Fitting an antibody to a YdhG-like domain

An aspartate sits in a short loop between helical stretches of a YdhG-like domain-containing protein from Bacteroidota, with leucines and a proline beside it. Our binder, an antibody Fv, covers this loop and its surroundings. Every structure and binding effect here comes from computation rather than measurement.

Target: MDNRINNEVSENMDRLDLPLRNEIQNLRYIILNANENLEENMKWNAPNYHIKDADRITMKLYPPNQIQIIFHRGAKTQAQPEEKLLANDFGLLDWKSNDRAVLTLKDINDIELNKGKITSLVQSWLAATT

Starting design: VH: EVQLVESGGGLVQPGGSLRLSCAASGYTLRGYLMHWVRQAPGKGLEWVARVNTDTGKASYNQKFKGRFTLSVDNSKNTAYLQMNSLRAEDTAVYYCARSGLAWWGQGTLVTVSS VL: DIQMTQSPSSLSASVGDRVTITCRSSQSLKDSQGIDLLHWYQQKPGKAPKLLIYTASFLQSGVPSRFSGSGSGTDFTLTISSLQPEDFATYFCSQSLQLPRTFGQGTKVEIK

Here is the predicted structure of the unmutated complex.
């Protein structure tokens, strides 16, 4: 797991030195640990997670008082699914379309309380999209 | 409750050394950046150094030209600032602060005087 | 190093007054995403600084809404909309765009 932490992402998070840096760091590990085939890079000026070169999960760090995890199917437009790609989102996701949803986390307590659910959402998203 | 407690300050002669401690409680130090910032009496704030508590990688204000060294002991939940070749101009309150300078300790006074 | 200049160096005000403090940097504080890496701190005598506002305009958790930040690039303002007794303190701006992090010289807000 530790060898999949991307050095460029780490250097960018240290350079930014945001008040929520520890929350960002925790989410990086939670996302990577959810699936052994996920890889991390910088894309769209944020931590990005892809599998077999398909972008699937990206953090949004602005505004800097929260962290959002964007579940998506990449930049290329695809035919919309007839229904939301996840049947169970634990009530945590803000759906922007049937193939795009946003999880918002405000602090370390949000992350710790929901660690299992965040892991499940990542796993389910990857299963539904790869 | 998150707390950062600095210690190890005191009176030292010019050319002397001190090691400051920053003990964290209410959270685990590993995974944060830790900073040292100082303030001379009646003066403004001056950034000293930063350490990544996972990797041990430190960055320093070049003004201090290698006289100061940061380290971390995660088993003691504590960061350290080793200060060598101290000068009168180093007299200040030294604060530790974590990532984003969002949480600060209460400081420890270092006085460098003959 | 990025120089940070605050104005005024001190001011006297009464409870209820609107107070503004300005901060100017020697270069733009925008990062590659256009985020202004400018922060405001409050310090009371004998105490550590306390983060008030980060990235120009975002309030730190627990900070009263009477504090606000504005500005962009090189020119920034901290505003206290209705000064309270606990707000008499020294205020610092700071940049985090590059190391070393640097601070303004401070603005002391005193009771009139």
């Amino acid at each position: 797991m530790d060898n999949r932490i991307n050095n460029e992402v780490s250097e960018n998070m240290d350079r930014l030195d945001l008040p929520l840096r520890n929350e960002i760091q925790n989410l990086r590990y939670i996302i990577l640990n959810a699936n052994e085939n996920l890889e991390e890079n910088m894309k769209w000026n944020a931590p990005n997670y892809h599998i077999k070169d398909a972008d699937r999960i990206t953090m949004k760090l602005y505004p800097p008082n929260q962290i959002q995890i964007i579940f998506h199917r990449g930049a290329k437009t695809q035919a919309q699914p007839e229904e939301k790609l996840l049947a169970n989102d634990f009530g945590l996701l803000d759906w922007k379309s049937n193939d795009r949803a946003v999880l918002t986390l405000k602090d370390i307590n949000d992350i710790e309380l929901n660690k299992g659910k965040i892991t499940s959402l990542v796993q389910s998203w990857l299963a539904a999209t790869t | 409750e998150v707390q950062l407690v600095e210690s190890g300050g005191g009176l030292v002669q010019p050319g002397g050394s001190l090691r400051l401690s920053c003990a964290a409680s209410g959270y685990t130090l590993r995974g944060y950046l830790m900073h040292w910032v100082r303030q001379a009496p009646g003066k403004g704030l001056e950034w000293v150094a930063r350490v990544n508590t996972d990797t041990g990688k430190a960055s320093y204000n070049q003004k201090f030209k290698g006289r100061f060294t940061l380290s971390v002991d995660n088993s003691k939940n504590t960061a350290y600032l080793q200060m060598n070749s101290l000068r009168a101009e180093d007299t200040a309150v030294y604060y530790c602060a974590r990532s984003g300078l969002a949480w600060w300790g209460q400081g420890t006074l270092v006085t460098v005087s003959s | 190093d990025i120089q940070m200049t605050q104005s005024p160096s001190s001011l006297s005000a009464s409870v209820g007054d609107r107070v503004t403090i300005t901060c100017r940097s020697s270069q733009s504080l925008k990062d590659s995403q256009g985020i202004d890496l400018l922060h405001w701190y409050q310090q009371k005598p004998g105490k550590a600084p306390k983060l008030l506002i980060y990235t120009a305009s975002f309030l730190q958790s627990g900070v009263p809404s009477r504090f606000s930040g504005s500005g962009s690039g090189t020119d920034f303002t901290l505003t206290i909309s209705s000064l309270q007794p606990e707000d008499f303190a020294t205020y610092f701006c700071s940049q985090s765009l590059q190391l070393p992090r640097t601070f303004g010289q401070g603005t002391k807000v005193e009771i009139k």

HC and LC mark the antibody's heavy and light chains, numbered sequentially; residues without a chain label belong to the target. That aspartate is Asp17. Each round modifies the parent sequence, meaning the best design so far.

Round 1 combines HC Gly31→Arg, HC Leu33→Glu and HC His35→Tyr. The glycine's backbone hydrogen-bonds to Arg21, the leucine lies against Asp14, Asp17 and Arg21, and the histidine hydrogen-bonds to Asp17. These replacements are predicted to strongly disfavor complex formation, and no reliable pose emerges. Glutamate beside two aspartates plausibly invites repulsion.

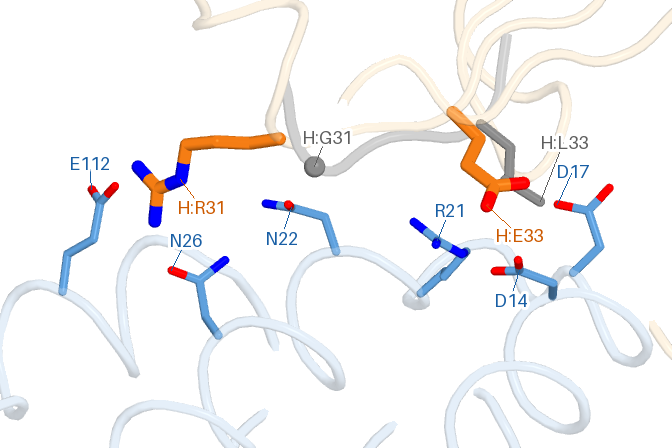
HC Gly31→Arg and HC Leu33→Glu laid onto the parent's pose near Asp14, Asp17 and Arg21, with old side chains gray, new ones orange and target residues blue. Each close-up shows one of several predicted models, with close polar atoms joined by dashes; the text follows the consensus of the predictions, so the two can differ.

Round 2 tries HC Ser99→His, HC Gly100→Lys and LC Arg101→Phe. The serine touches Arg21, while the glycine's backbone and the arginine's charge both engage Asp17. Modelled binding is severely impaired, with no trustworthy placement. Losing the salt bridge and crowding the loop could each contribute.

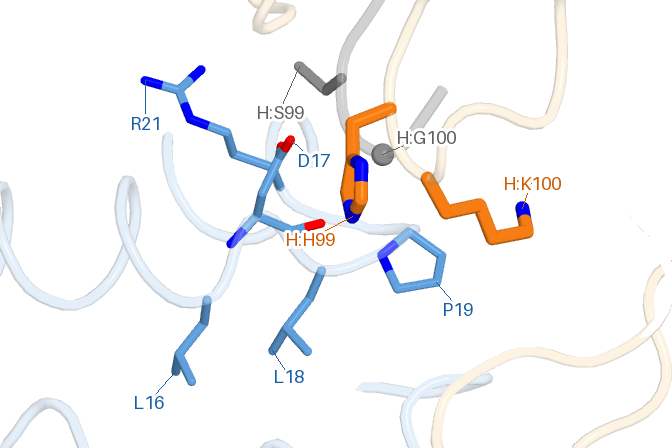
HC Gly100→Lys and HC Ser99→His beside Asp17, Pro19 and Arg21.

Round 3 pairs HC Ser99→Pro, next to Arg21, with LC Ser96→Ile, which grazes Arg15 and Leu16. This variant is expected to associate less readily than the parent sequence. The proline meets Pro19, but HC Ala102 loses that contact and HC Tyr32 its hydrogen bond to Asn22. New bonds elsewhere apparently fail to compensate.

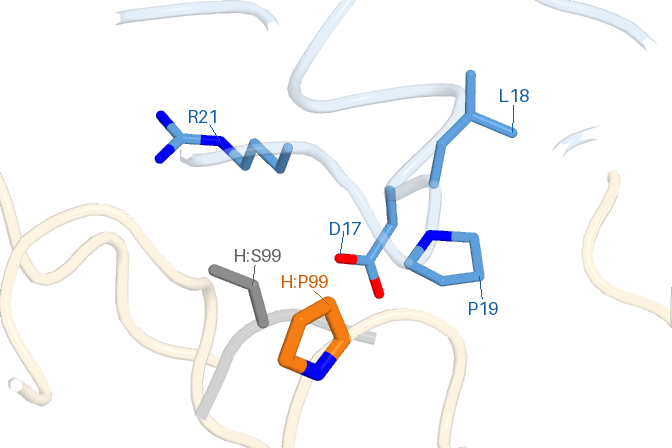
HC Ser99→Pro beside Asp17, Pro19 and Arg21.

Round 4 makes HC Ser99→Thr by Arg21, LC Ser32→Val at the fringe of Asn45, LC Tyr54→Phe and LC Phe58→Leu. The tyrosine covers Pro19, Pro64 and Asn65, bonding to the Asn65 backbone; the phenylalanine spans Tyr62 through Asn65. Predicted performance is on par with the parent sequence, which stays. That hydrogen bond and the Tyr62 contact disappear, but most packing survives, probably because the shapes change little.

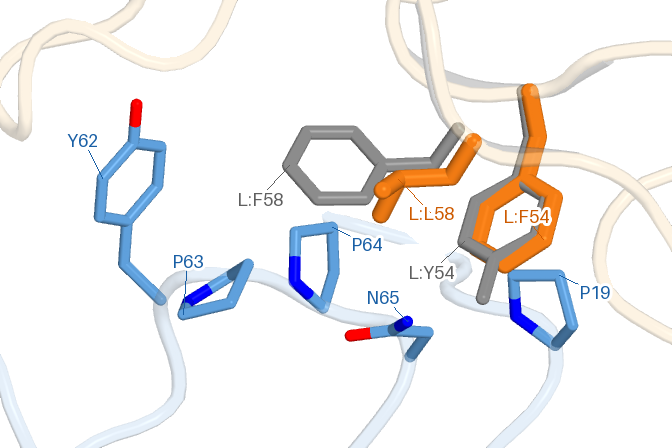
LC Phe58→Leu and LC Tyr54→Phe near Pro19 and Tyr62 through Asn65.

Round 5 brings HC Arg50→Asn, HC Gly100→Asn, LC Gln33→Arg and LC Thr55→Ile. The original residues bond to the Asp14 backbone, Asp17 and the Asn45 backbone, and touch Pro64, respectively. Complex formation looks heavily disfavored in the model. HC Asn100 keeps the Asp17 bond and adds packing, but HC Asn50 loses hold of the target and the antibody shifts. Extra bulk may be displacing the interface.

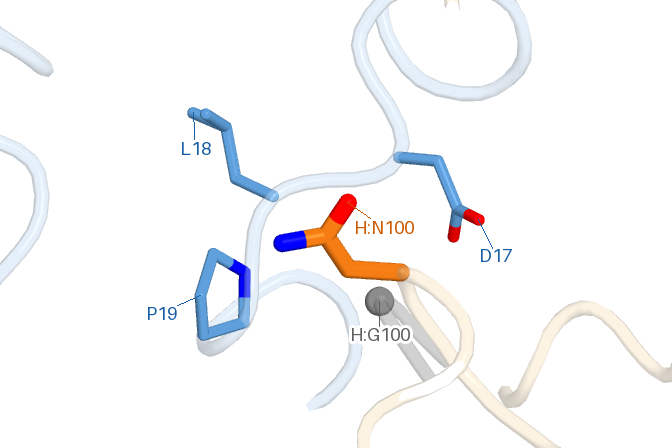
HC Gly100→Asn beside Asp17, Leu18 and Pro19.

Round 6 introduces HC Leu33→Tyr and HC Gly100→Arg, both at residues contacting Asp17, plus LC Phe58→Ile along Tyr62 through Asn65. Computed binding is greatly impaired, and the pose is uncertain. Arginine complements aspartate in charge, but may not fit where glycine does.

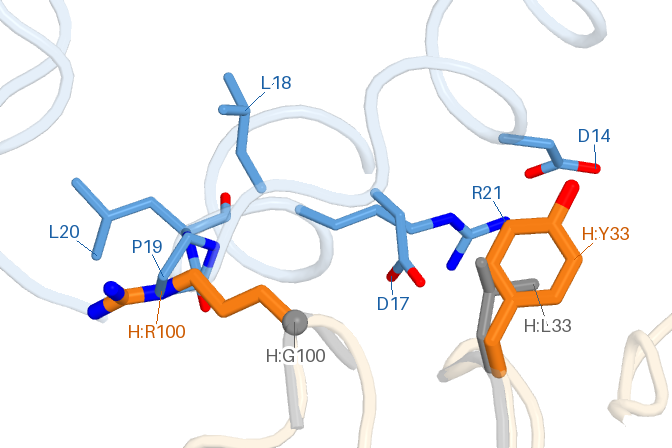
HC Leu33→Tyr and HC Gly100→Arg laid onto the parent's pose near Asp14, Asp17 and Arg21.

Round 7 combines HC Gly31→Gln and HC Arg50→Asn, at residues hydrogen-bonded to Arg21 and the Asp14 backbone. The variant is predicted to associate far less readily, without settling into a dependable pose. Asparagine is probably too short to stand in for arginine, although the glycine replacement may matter too.

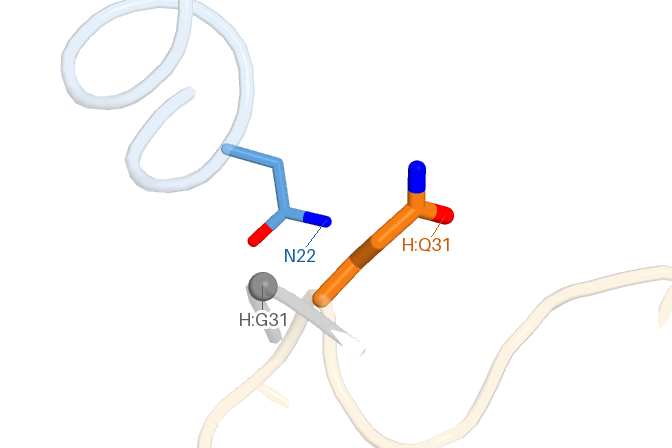
HC Gly31→Gln beside Asn22.

Round 8 tests HC Arg50→Tyr at Asp14, HC Ser99→Ala at Arg21, LC Tyr54→Ile over Pro19, Pro64 and Asn65, and LC Ser96→Asp near Arg15 and Leu16. It performs far worse in the predictions. With no credible pose, contacts cannot explain why, though the set makes the antibody more negative opposite two aspartates.

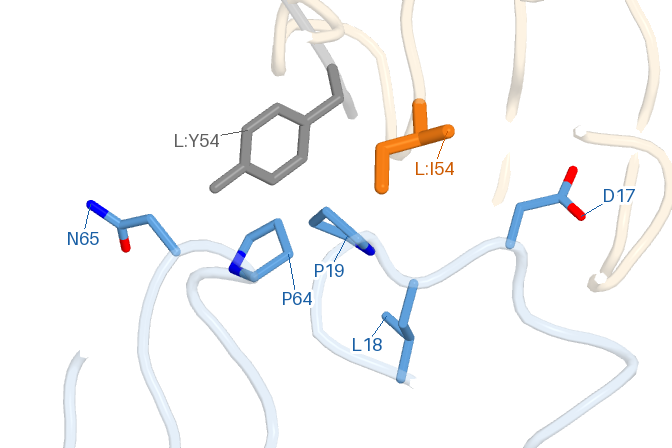
LC Tyr54→Ile near Pro19, Pro64 and Asn65.

Round 9 makes HC Thr55→Asp, LC Ile35→Lys, LC Phe58→Tyr and LC Gln60→Met. The isoleucine touches Tyr62 and the phenylalanine Tyr62 through Asn65; the others have no lasting contact. Together they are predicted to favor complex formation, and all four enter the parent sequence. LC Lys35 still meets Tyr62, LC Tyr58 covers Pro63 and Pro64, and LC Met60 reaches Pro19, a natural partner for its nonpolar chain. LC Tyr54 now bonds to the Asp17 backbone, and HC Asp54 pairs with Arg21. These gains may outweigh some lost light-chain contacts and the like charge HC Asp55 puts near Asp14.

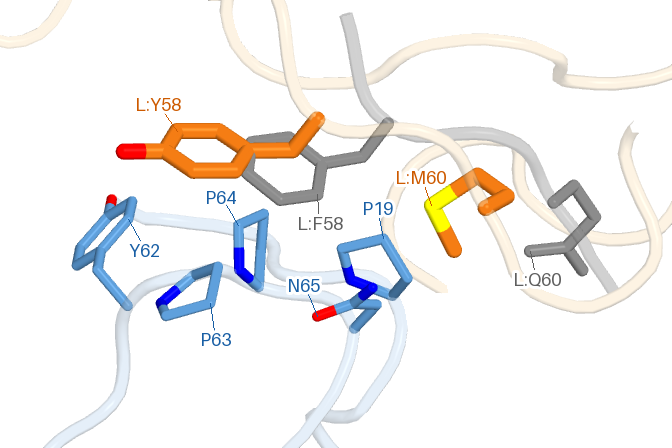
LC Phe58→Tyr and LC Gln60→Met near Pro19, Pro63 and Pro64.

Round 10 tries LC Ser32→Glu, LC Gln33→Asn and LC Leu37→Phe. Of the old residues, only the glutamine has a steady partner, Asn45. Modelled binding improves, and all three are carried forward. LC Asn33 hydrogen-bonds to Asn45, LC Phe37 reaches Leu16, and LC Asp31 gains a salt bridge to Arg15, while LC Glu32 stays uninvolved. The larger ring plausibly fills a nonpolar gap.

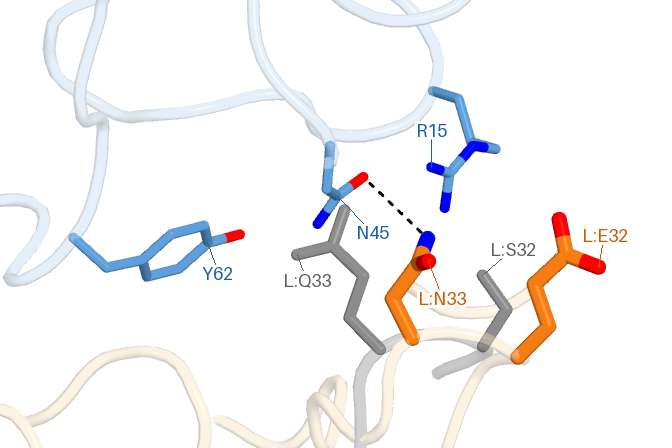
LC Gln33→Asn and LC Ser32→Glu near Arg15, Asn45 and Tyr62.

Round 11 combines HC Ser99→Leu at Arg21, HC Gly100→Ser at Asp17, LC Asp31→Glu at the Arg15 salt bridge, and LC Leu59→Phe, which brushes Asn65. Association is expected to be much poorer than the parent's. The antibody moves, losing the Arg15 bridge and the LC Asn33 grip on Asn45. HC Ser100 bonds to the Asp17 backbone, but glycine's own backbone bonds are gone, suggesting that even a small side chain may disturb this fit.

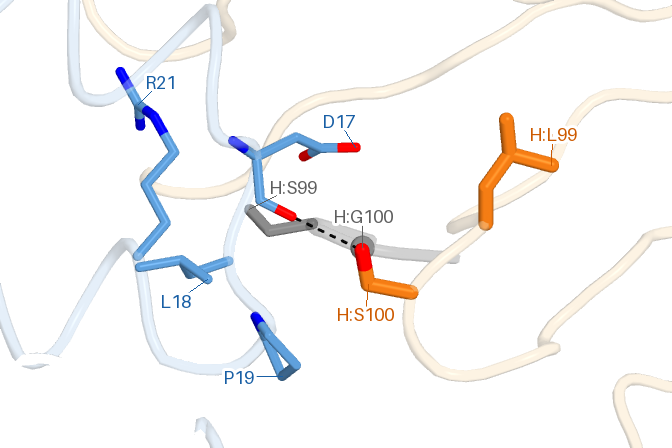
HC Gly100→Ser and HC Ser99→Leu beside Asp17, Pro19 and Arg21.

Round 12 makes LC Asp36→Asn, which lacks a regular partner, LC Phe37→Leu against Leu16, and LC Arg101→Gln at the Asp17 salt bridge. Computed performance falls below the parent's. The leucine no longer holds Leu16 and the neutral glutamine only grazes Asp17; either loss could be responsible.

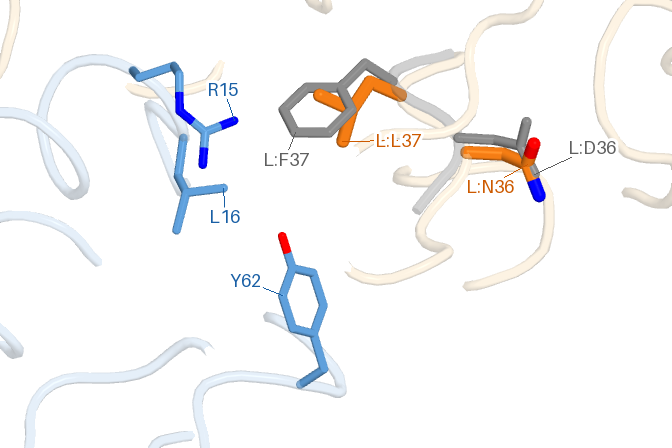
LC Phe37→Leu and LC Asp36→Asn near Arg15, Leu16 and Tyr62.

Round 13 brings HC Gly31→Trp, HC Asp54→Asn and HC Ser99→Gly. All three originals contact Arg21, with the glycine also bonding to Asn22 and the aspartate to Gln25. The model suggests that the set disfavors complex formation. Each new residue merely skims the target, and fresh contacts with Asn26 and Glu112 seem insufficient compensation.

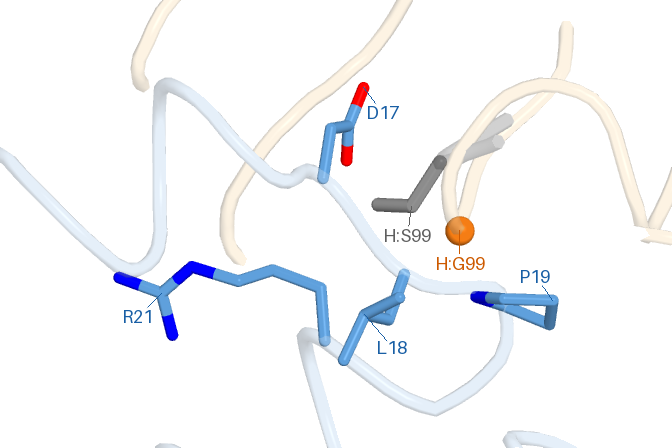
HC Ser99→Gly beside Asp17, Pro19 and Arg21.

Round 14 tests HC Leu33→Ser, HC Ser99→Gly, HC Gly100→Lys and LC Thr55→Ile. The heavy-chain originals collectively contact Asp14, Asp17 and Arg21, and the threonine now touches Tyr62. Predicted binding is badly impaired, leaving no convincing pose. Serine may leave a hollow where leucine sat, while lysine may crowd Asp17.

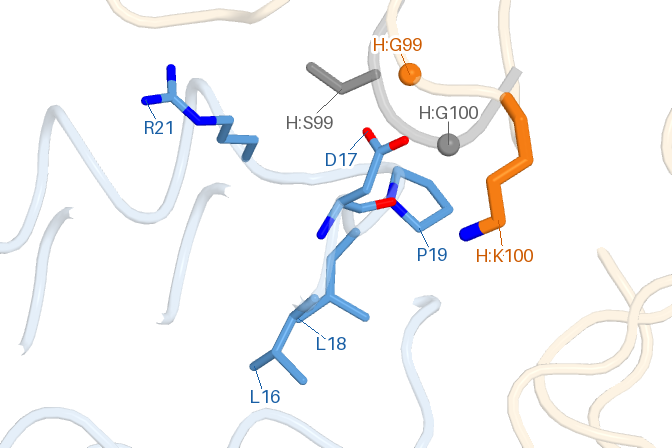
HC Gly100→Lys and HC Ser99→Gly laid onto the parent's pose near Asp17, Pro19 and Arg21.

Round 15 pairs HC His35→Glu with LC Tyr54→Ile. Both originals hydrogen-bond to Asp17, and the tyrosine also covers Leu18, Pro19 and Pro64. The variant is predicted to associate much less readily. The pose shifts and neither newcomer keeps a stable contact. Glutamate likely repels Asp17, and isoleucine lacks the ring's reach.

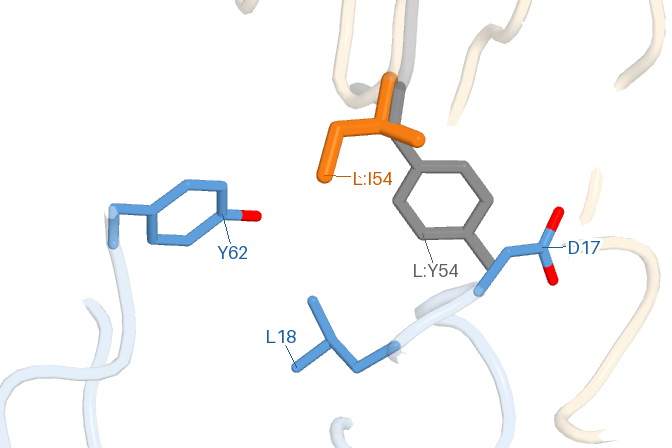
LC Tyr54→Ile near Asp17, Leu18 and Tyr62, with the old binder laid onto the new pose.

Round 16 combines HC Asp54→Ile, at a residue bonded to Arg21 and Gln25, with LC Ser57→Lys, which has no consistent partner. This variant outperforms the parent sequence in the predictions, and both replacements are kept. The isoleucine rests against Gln25, HC Ser99 gains contact with Pro19, and the lysine remains unengaged. Nonpolar packing may repay the lost salt bridge, or a less negative antibody may suit the nearby aspartates; the contacts do not settle it.

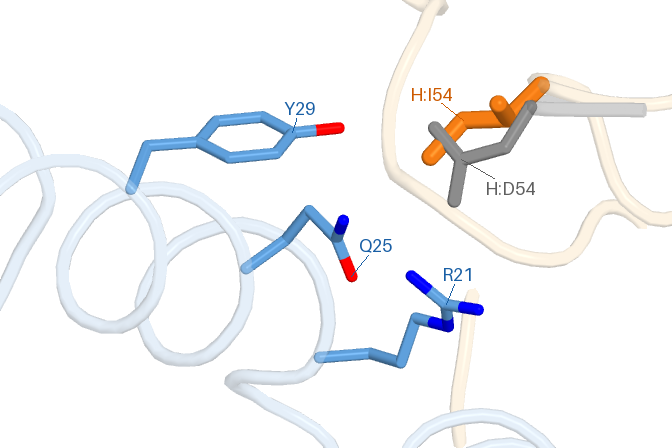
HC Asp54→Ile near Arg21, Gln25 and Tyr29.

The best design carries the replacements from rounds 9, 10 and 16. Its predicted binding is far better than the starting design's, with a confidently modelled interface.

Final design: VH: EVQLVESGGGLVQPGGSLRLSCAASGYTLRGYLMHWVRQAPGKGLEWVARVNTIDGKASYNQKFKGRFTLSVDNSKNTAYLQMNSLRAEDTAVYYCARSGLAWWGQGTLVTVSS VL: DIQMTQSPSSLSASVGDRVTITCRSSQSLKDENGKDFLHWYQQKPGKAPKLLIYTAKYLMSGVPSRFSGSGSGTDFTLTISSLQPEDFATYFCSQSLQLPRTFGQGTKVEIK

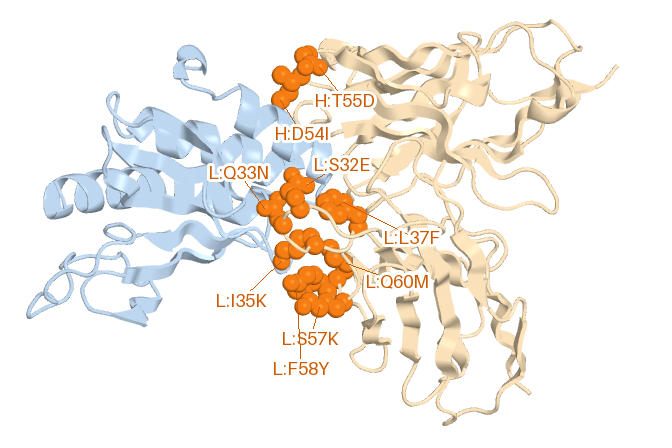
The final complex, with the target pale blue, the binder pale orange and side chains that differ from the start as orange spheres.

The predictions favor surrounding Asp17 with hydrogen-bond donors and positive charge: HC His35, LC Arg101 and the bare backbone of HC Gly100. Beside them, Asp14 takes bonds from HC Arg50 and HC Asn52 and packing from HC Leu33, while Arg21 meets the backbone of HC Gly31. Around this polar center, the favored designs offer rings and nonpolar chains: LC Tyr54, LC Tyr58 and LC Met60 for the prolines, LC Phe37 for Leu16, and HC Ile54 for Gln25. Short polar side chains, LC Asp31 and LC Asn33, serve Arg15 and Asn45.

The predictions argue against acids facing Asp17, any side chain at HC 31 or HC 100, bulk at HC 99, and losing HC Arg50, LC Arg101 or the ring at LC 54. Because replacements always came in groups, each of these preferences remains an inference.